The binder covered a patch of the DUF72 domain-containing protein from the endosymbiont of Galathealinum brachiosum, a patch built from helices and the loops beside them. It mixed exposed aromatic and greasy side chains with many acidic ones. Every structure and every change in binding reported here was computed by a model that judges predicted interfaces; nothing was measured.

Target sequence: MIHDKTIRVGACDWDHAHWQGSFYPDDLPVDWRLTYYANEYSAVLVPESKWRSKEADFEQWADDVPEGFRFYFLTSRADEEDGSVVSLVNIYLGDMFAGFVQPEGNDQVDLIHFESKSLREWKGWLQEADSKVVFLTDENPGIKQLSEFQSLVQLMGL
Starting binder, a 64-residue minibinder: MTAEELRRRRERSDRFLERFLRSVVGYLAAGEISAETFGDALQKLITQEIRERAIIARLAAALQ

In silico complex, binder last:
């Protein structure tokens, strides 16, 4: 039974050029994407290359999202963190940092391919899920897929 | 909520709004953003910050 459970829905990354003209207005500036995304979804799975990049600006990411938004960092490593990265994350993201996630997920985080199941099958899956957050990790995620899954979660009262 | 956390939330909102307004002026002046996109972004982004400031005001009153 999925009672008294709120499930966050999100994508891997916010920085998708193919969302321009659909989720993002066609001319939405790239540096507004995170804030625009965070207005609709309350969590994001950050690709490993993005948070390891010299261009990662954790303070600006924290500034760009509302209170209660959560960042999850995708990692391929079992021991995942460099001590200096963990220090910066704790300083600038603080409680917005929800943890590192390996590709197989964990007991709180499910990574799914939305196209692998019908909506009826996803409903059944959600009734048995124990996760706190579900990320759609389809290779070229369509915003319609993300919107449909979020609508399903909301209709189920999750 | 501590007074320090309240200050942090106010400062974050101030930084965001200043940066947002600067970027709007820049993008509009360069013709890089349409009035439609500006209006849609303003509705979403500013509405959320107005909500945050209302929360900050309520929490500040409760700390007194």
């Amino acid at each position: 039974m999925i009672h008294d459970k709120t499930i966050r829905v999100g994508a891997c990354d916010w920085d998708h050029a193919h969302w321009q003209g659909s989720f993002y207005p066609d001319d939405l500036p790239v540096d507004w994407r995170l804030t625009y995304y965070a207005n609709e979804y309350s969590a994001v799975l950050v690709p490993e290359s993005k948070w390891r990049s010299k261009e990662a600006d954790f303070e600006q990411w924290a500034d760009d999202v509302p209170e209660g938004f959560r960042f999850y960092f995708l990692t391929s490593r079992a021991d995942e963190e460099d001590g200096s990265v963990v220090s910066l994350v704790n300083i600038y993201l603080g409680d917005m940092f929800a943890g590192f996630v390996q590709p197989e997920g964990n007991d709180q985080v499910d990574l799914i391919h939305f196209e692998s199941k019908s909506l009826r099958e996803w409903k059944g899956w959600l009734q048995e899920a124990d996760s706190k957050v579900v990320f759609l990790t389809d290779e070229n995620p369509g915003i319609k897929q993300l919107s449909e899954f979020q609508s399903l979660v909301q209709l189920m009262g999750l | 909520m501590t007074a320090e956390e309240l200050r942090r939330r106010r400062e974050r909102s101030d930084r965001f709004l200043e940066r947002f307004l600067r970027s709007v002026v820049g993008y509009l002046a360069a013709g890089e953003i349409s009035a439609e996109t500006f209006g849609d972004a303003l509705q979403k982004l500013i509405t959320q910050e107005i909500r945050e400031r209302a929360i900050i005001a309520r929490l500040a009153a409760a700390l007194q």

Two binder helices lay on this patch. On the target, Trp32 and Tyr36 formed the aromatic center, with Pro25, Leu28 and Pro29 at one side and Val65 and Pro66 at the other. Acidic residues surrounded them: Asp27, Asp31, Asp63, Asp64 and Glu67. In the starting model, the binder's helix 1 set arginines against the acids and Tyr27 against Trp32. The loop placed Ser34 by Asp27, and helix 2 ran along Trp32, Tyr36 and Asn39.

Round 1 put leucine in place of Ala41, in the middle of helix 2, where the small alanine side chain rested on the target's Trp32. The mutation was predicted to be strongly advantageous, and it was carried forward into the parent. Leu41 kept Trp32 and also reached Leu28. Elsewhere, binder Phe16 now met Trp32 and Arg19 paired with Asp31, while Glu5, Arg8 and Arg9 moved out of range of Glu67. A likely reason is that a larger nonpolar side chain covers more of this greasy surface than alanine can.

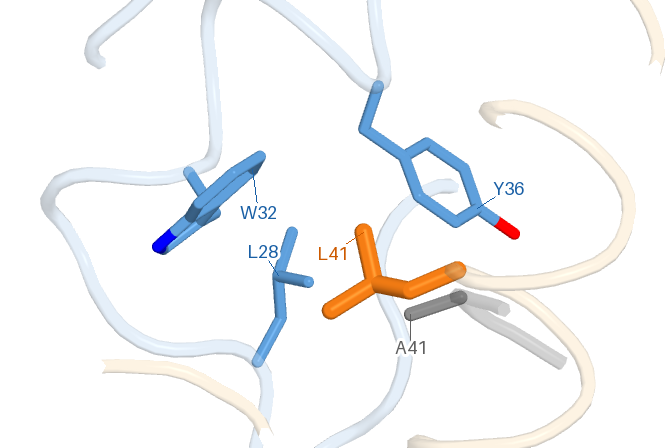
Close-up of leucine in place of Ala41, with the old side chain gray, the new one orange and the target's Leu28, Trp32 and Tyr36 blue. Here and below, any dashes link polar atoms that lie close in one sampled model; some don't hold up in repeat predictions, and the text doesn't count them.

Round 2 made two mutations in helix 1: arginine in place of Glu18, which had no lasting contact with the target, and glycine in place of Phe20, which lay against Trp32. Computed binding went up plainly, and both mutations joined the parent. Arg18 still touched nothing steadily, and Gly20 only grazed Trp32. Nearby, Arg12 traded its contacts with Asp63 for a salt bridge with Glu67, and Phe16 gained Val65. The direct contacts did not explain the gain, and the two mutations could not be told apart.

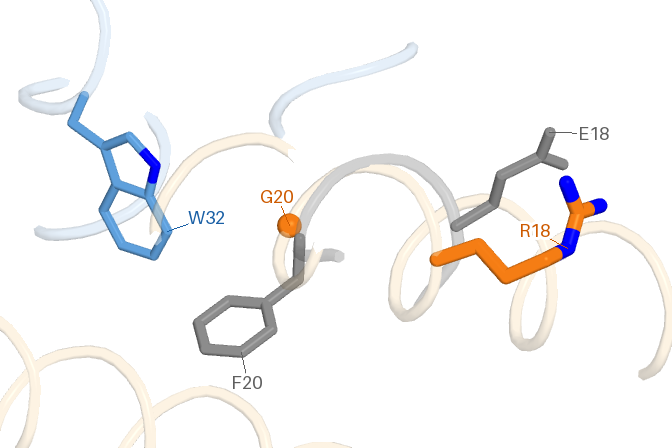
Close-up of glycine in place of Phe20 and arginine in place of Glu18, with the old binder laid onto the new pose and the target's Trp32 drawn.

Round 3 tried alanine in place of Arg8, which no longer had a steady partner, and leucine in place of Phe16, which touched the target's Thr35, Asp64, Val65 and Pro66 from helix 1. The pair was predicted to be tolerated, with binding about level, so the parent stayed as it was. Leu16 was left with Asp63 alone, while Arg12 gained hydrogen bonds to the backbone of Ala62 and Val65. Those new bonds may have offset the lost packing.

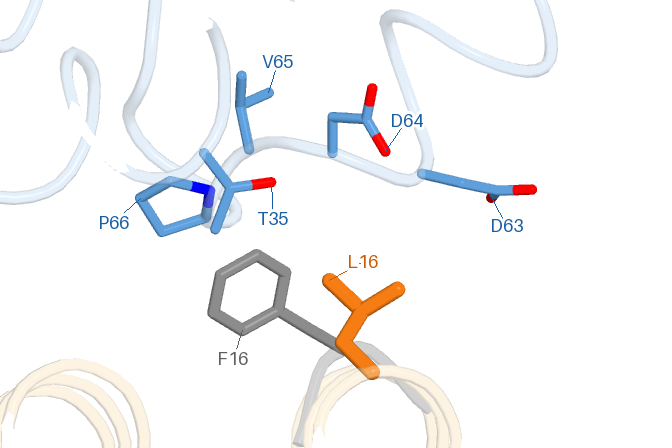
Close-up of leucine in place of Phe16, with the target's Thr35, Asp63, Asp64, Val65 and Pro66 drawn.

Round 4 changed three contact residues at once. Phenylalanine took the place of Tyr27, which packed on Pro29 and Trp32 and hydrogen-bonded to Asp31. Alanine took the place of Ser34, which bonded to Asp27 through both its backbone and its side chain. Arginine took the place of Leu41, which nestled among Leu28, Trp32 and Tyr36. Together they were predicted to be severely damaging, and the parent was kept. The model could not place this binder reliably, so there were no new contacts to read. The set removed two polar side-chain groups and put a charge in a greasy spot, any of which could have contributed.

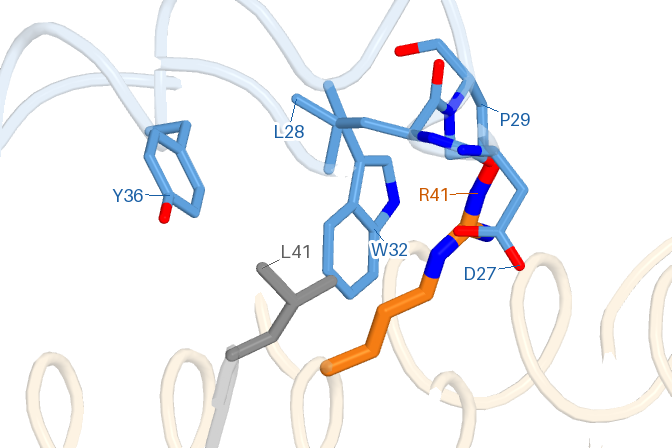
Close-up of arginine in place of Leu41, with the target's Asp27, Leu28, Pro29, Trp32 and Tyr36 drawn.

Round 5 also carried three mutations: glutamate in place of Arg9, which lay along Glu67; glutamate in place of Asp40, which hydrogen-bonded to Tyr36; and lysine in place of Leu45, which packed on Trp32. Predicted affinity decreased sharply, and the parent was unchanged. Again the model gave no trustworthy placement. One plausible contributor was like charge, since Glu9 would have faced the target's Glu67, but the shares of the three could not be separated.

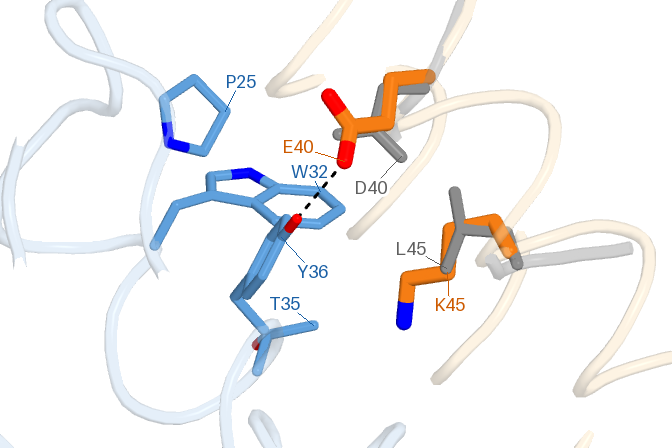
Close-up of glutamate in place of Asp40 and lysine in place of Leu45, with the target's Pro25, Trp32, Thr35 and Tyr36 drawn.

Round 6 put isoleucine in place of Arg9, still lying along Glu67, and leucine in place of Gly20, which only skimmed Trp32. Computed binding went down by a large margin, and the parent stood. Ile9 still lay against Glu67, and Leu20 made fuller contact with Trp32 and Thr35. Phe16, however, lost Thr35, and Leu45 lost Trp32. The new side chain at position 20 may have crowded its neighbors, though Ile9 could also have mattered.

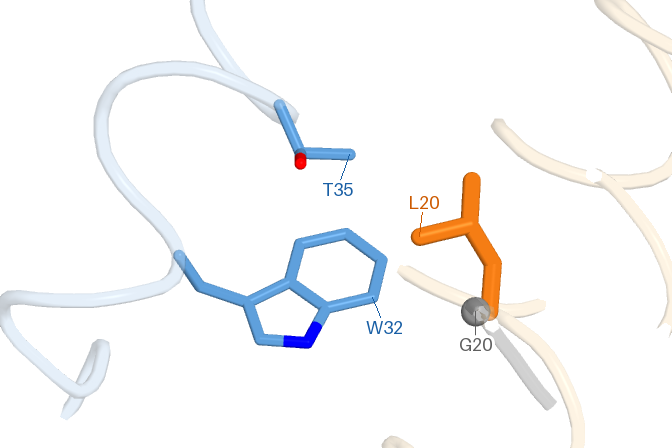
Close-up of leucine in place of Gly20, with the target's Trp32 and Thr35 drawn.

Round 7 tested position 20 alone, with isoleucine in place of the same glycine and its slight touch on Trp32. This single mutation was predicted to be badly damaging, so the parent did not change. Ile20 packed on Trp32, and Arg8 and Arg12 even picked up polar contacts, yet Phe16 lost Asp64 and Pro66. Extra contact at position 20 did not pay here. Added bulk disturbing the neighboring fit is the likeliest reading.

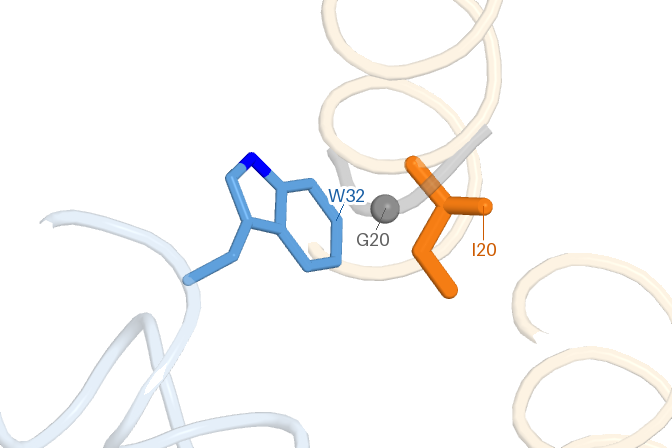
Close-up of isoleucine in place of Gly20, with the target's Trp32 drawn.

Round 8 exchanged one positive side chain for another, arginine in place of Lys44. The lysine, in helix 2, packed on Tyr36 and Asn39 and made a salt bridge with the target's Glu40. The mutation was predicted to be tolerated, with no real change, and the parent kept its lysine. Arg44 held all of those contacts and added hydrogen bonds to Tyr36 and Asn39. Keeping the positive charge probably explains the even result; the extra bonds brought no predicted gain.

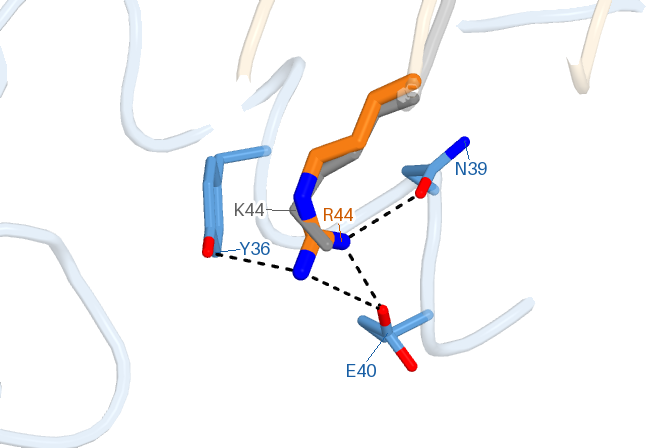
Close-up of arginine in place of Lys44, with the target's Tyr36, Asn39 and Glu40 drawn.

Round 9 changed three positions along helix 1. Lysine replaced Arg12, which made a salt bridge with Glu67; leucine replaced Phe16, which touched Thr35, Asp64, Val65 and Pro66; and alanine replaced Val24, which packed on Trp32. The trio was predicted to be plainly advantageous, and all three mutations went into the parent. Lys12 now hydrogen-bonded to the backbone of Ala62 and Val65 and lay against Pro66, Glu67 and Met96. Leu16 kept everything but Thr35, and Ala24 scarcely met Trp32. The broader reach of Lys12 may have helped, but no single mutation could be credited.

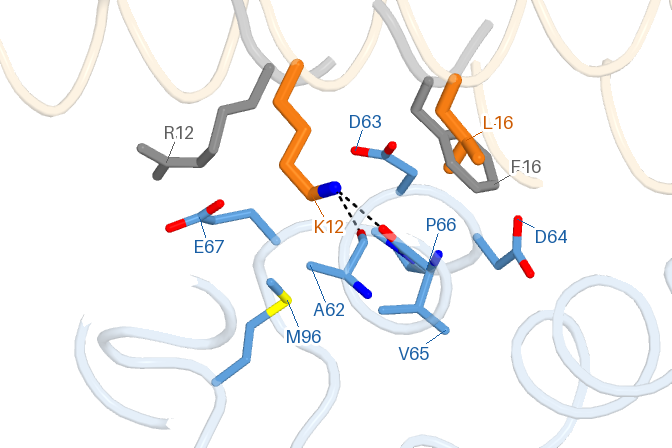
Close-up of leucine in place of Phe16 and lysine in place of Arg12, with the target's Ala62, Asp63, Asp64, Val65, Pro66, Glu67 and Met96 drawn.

Round 10 put tyrosine in place of the new Lys12, with its backbone bonds to Ala62 and Val65, and asparagine in place of Ser23, which hydrogen-bonded to Trp32. Predicted affinity decreased heavily, and the parent remained. The model found no dependable arrangement to inspect. Tyrosine lacks lysine's positive charge, which could matter beside Glu67, but Asn23 may have been just as much to blame.

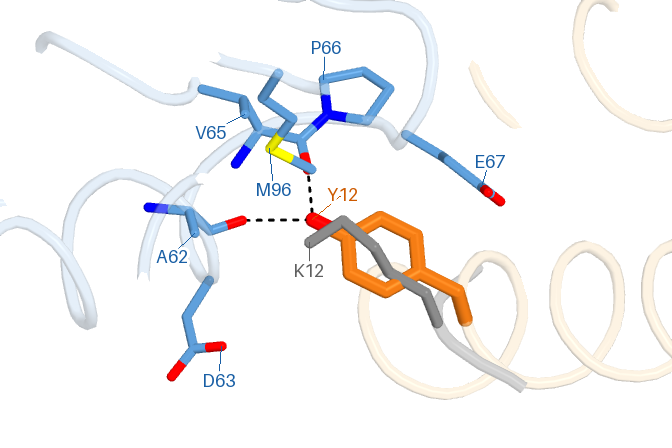
Close-up of tyrosine in place of Lys12, with the target's Ala62, Asp63, Val65, Pro66, Glu67 and Met96 drawn.

Round 11 moved to the loop between the helices, with leucine in place of Glu32, which came only faintly near Asp27. The mutation was predicted to be neutral, and the parent kept glutamate. Leu32 sat just as loosely by Asp27. With so little contact before or after, an even result was unsurprising.

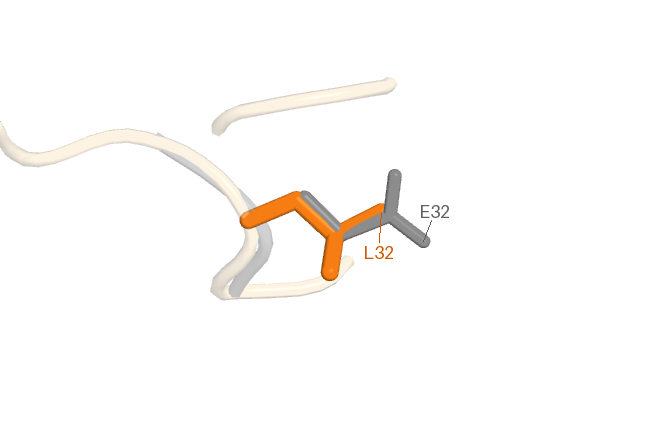
Close-up of leucine in place of Glu32, where no target residue is close enough to be drawn.

Round 12 paired glutamine in place of Gly20, which only brushed Trp32, with alanine in place of Leu41, which packed on Leu28, Trp32 and Tyr36. The pair was predicted to be damaging, to a plain but not extreme degree, and the parent held. Gln20 packed on Trp32 and Thr35 and hydrogen-bonded to Thr35 and Asp64. Ala41 kept Trp32 and Tyr36 but lost Leu28. The smaller nonpolar side chain at position 41 may have cost binding, although the change at position 20 came with it.

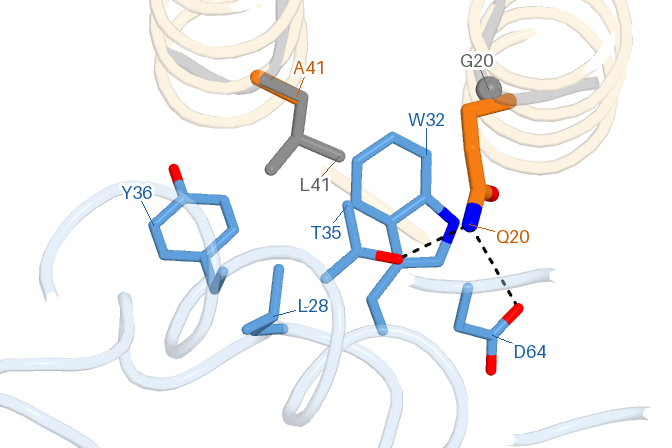
Close-up of alanine in place of Leu41 and glutamine in place of Gly20, with the target's Leu28, Trp32, Thr35, Tyr36 and Asp64 drawn.

Round 13 made three mutations. Leucine replaced Lys12, with its backbone bonds and its packing on Pro66, Glu67 and Met96. Asparagine replaced Arg19, which bonded to the backbone of Asp63 and made a salt bridge with Asp64. Tyrosine replaced Lys44, which lay on Tyr36 and Asn39. Computed binding went down steeply, and the parent was retained. Leu12 only just met Glu67 and Asn19 had no steady partner, while Tyr44 packed as lysine had and gained a hydrogen bond to Tyr36. Removing positive charge from an acidic surface is a reasonable explanation for the set as a whole.

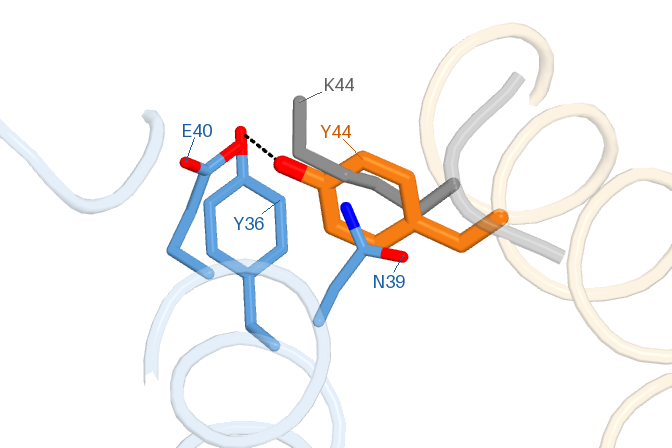
Close-up of tyrosine in place of Lys44, with the target's Tyr36, Asn39 and Glu40 drawn.

Round 14 repeated leucine in place of Glu32, at its faint contact with Asp27, and added isoleucine in place of Thr37, which packed on Pro25 and Asp27 and hydrogen-bonded to Asp27. Predicted affinity decreased plainly, and the parent stayed. Ile37 still packed on both residues but lost the hydrogen bond. Since the leucine had been neutral by itself, the loss points to position 37, probably because isoleucine's side chain cannot hydrogen-bond to the aspartate.

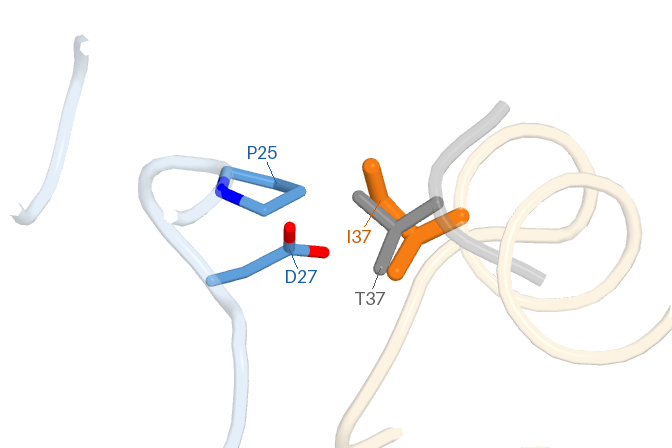
Close-up of isoleucine in place of Thr37, with the target's Pro25 and Asp27 drawn.

Round 15 put methionine in place of Leu16, which packed on Asp64, Val65 and Pro66. It was predicted to be tolerated, with binding level, so leucine stayed in the parent. Met16 kept Val65 and Pro66 but left Asp64, and Lys12 exchanged its packing on Pro66 and Met96 for a salt bridge with Glu67. Both side chains are nonpolar and similar in size, which fits the small effect.

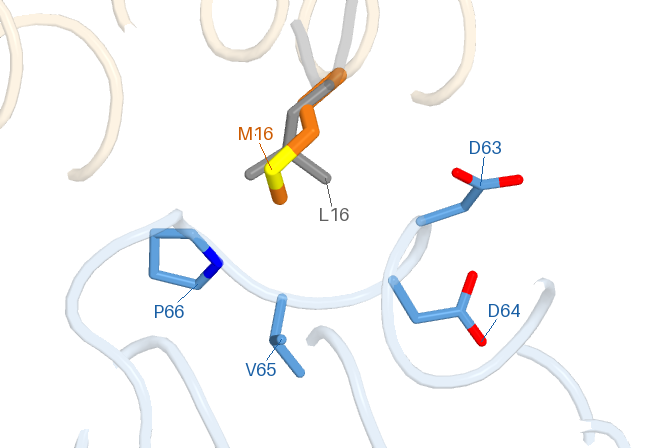
Close-up of methionine in place of Leu16, with the target's Asp63, Asp64, Val65 and Pro66 drawn.

Round 16 combined histidine in place of Lys12, which bonded to the backbone of Ala62 and Val65; threonine in place of Ser34, bonded twice to Asp27; and arginine in place of Lys44, resting on Tyr36 and Asn39. The trio was predicted to be neutral overall, and the parent was unchanged. His12 kept the bond to Val65 but lost Ala62 and Met96. Thr34 preserved both bonds to Asp27, as expected for another hydroxyl side chain, and Arg44 added polar contacts with Tyr36, Asn39 and Glu40.

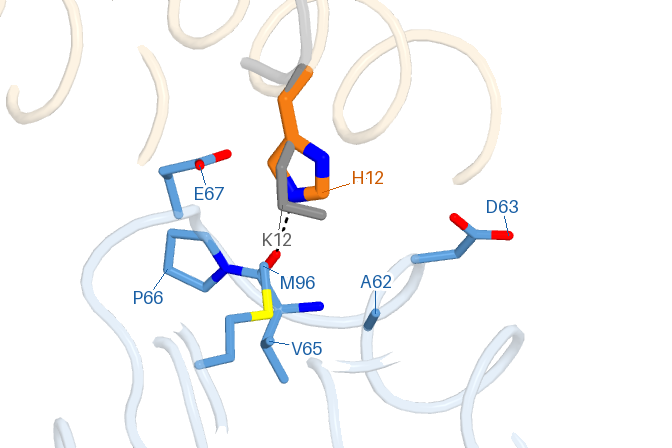
Close-up of histidine in place of Lys12, with the target's Ala62, Asp63, Val65, Pro66, Glu67 and Met96 drawn.

Round 17 put valine in place of Tyr27, which packed on Pro29, Asp31 and Trp32 and hydrogen-bonded to Asp31, and arginine in place of Ile33, which packed on Pro29 from the loop. The two were predicted to be very damaging, and the parent was kept. No believable placement came out of the model. Valine has neither the aromatic ring nor the hydroxyl of tyrosine, a probable loss, but the charge introduced at position 33 could not be ruled out.

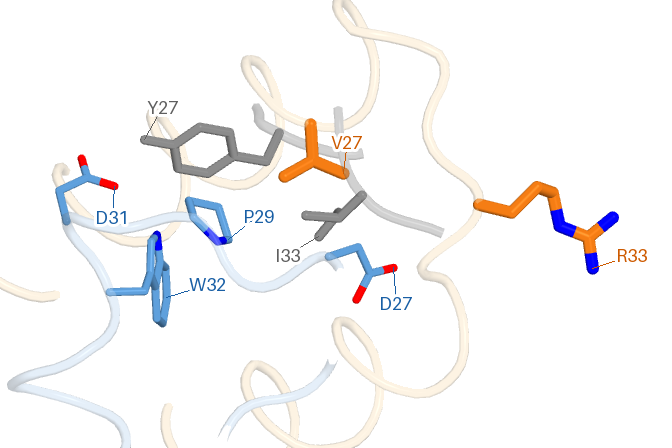
Close-up of valine in place of Tyr27 and arginine in place of Ile33, with the target's Asp27, Pro29, Asp31 and Trp32 drawn.

The best design of the run was therefore the parent set in round 9. It carried Lys12, Leu16, Arg18, Gly20, Ala24 and Leu41, and its predicted binding was far better than that of the start.

Best design: MTAEELRRRREKSDRLLRRGLRSAVGYLAAGEISAETFGDLLQKLITQEIRERAIIARLAAALQ

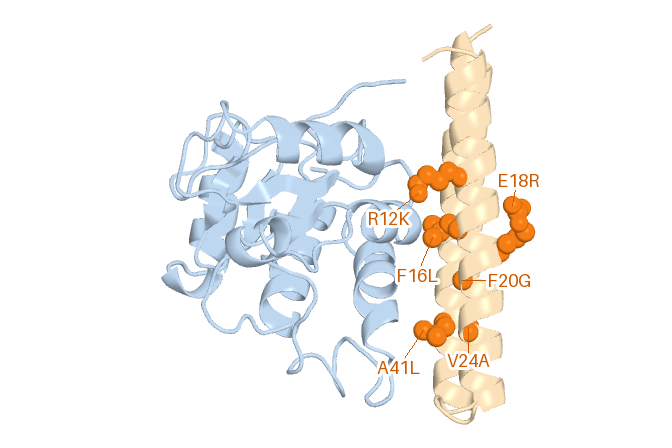
The whole final complex, with the target pale blue, the binder pale orange and the side chains that differ from the start shown as orange spheres.

For this target, the predictions favored a nonpolar side chain at position 41 large enough to cover Leu28, Trp32 and Tyr36. Leucine was clearly preferred to alanine there, and arginine appeared only in a set that failed. Position 20 was best left as glycine: isoleucine alone was costly, and leucine and glutamine were both in losing pairs, even though all three touched more of the target.

Facing the acidic residues, the predictions favored polar or positive side chains. Lysine served well at position 12, and histidine was tolerated there in a mixed set, while tyrosine and leucine came in sets that lost heavily. Arginine or lysine suited position 44. Arg9 and Arg19 are worth keeping, though their replacements were never tested alone. Threonine at position 37 and a hydroxyl side chain at position 34 fit Asp27; the case for 37 is the firmer one.

Tyr27, against Pro29, Asp31 and Trp32, also looks worth keeping, since both sets that replaced it fared very badly. Position 16 accepted leucine or methionine, and position 32 hardly mattered. What to avoid, on these predictions, is bulk at position 20 and the loss of the hydrogen-bonding side chain at 37. With less certainty, the same goes for negative charge facing Glu67 and for charge placed in the greasy contacts around Trp32 and Pro29. More contact did not by itself mean better predicted binding.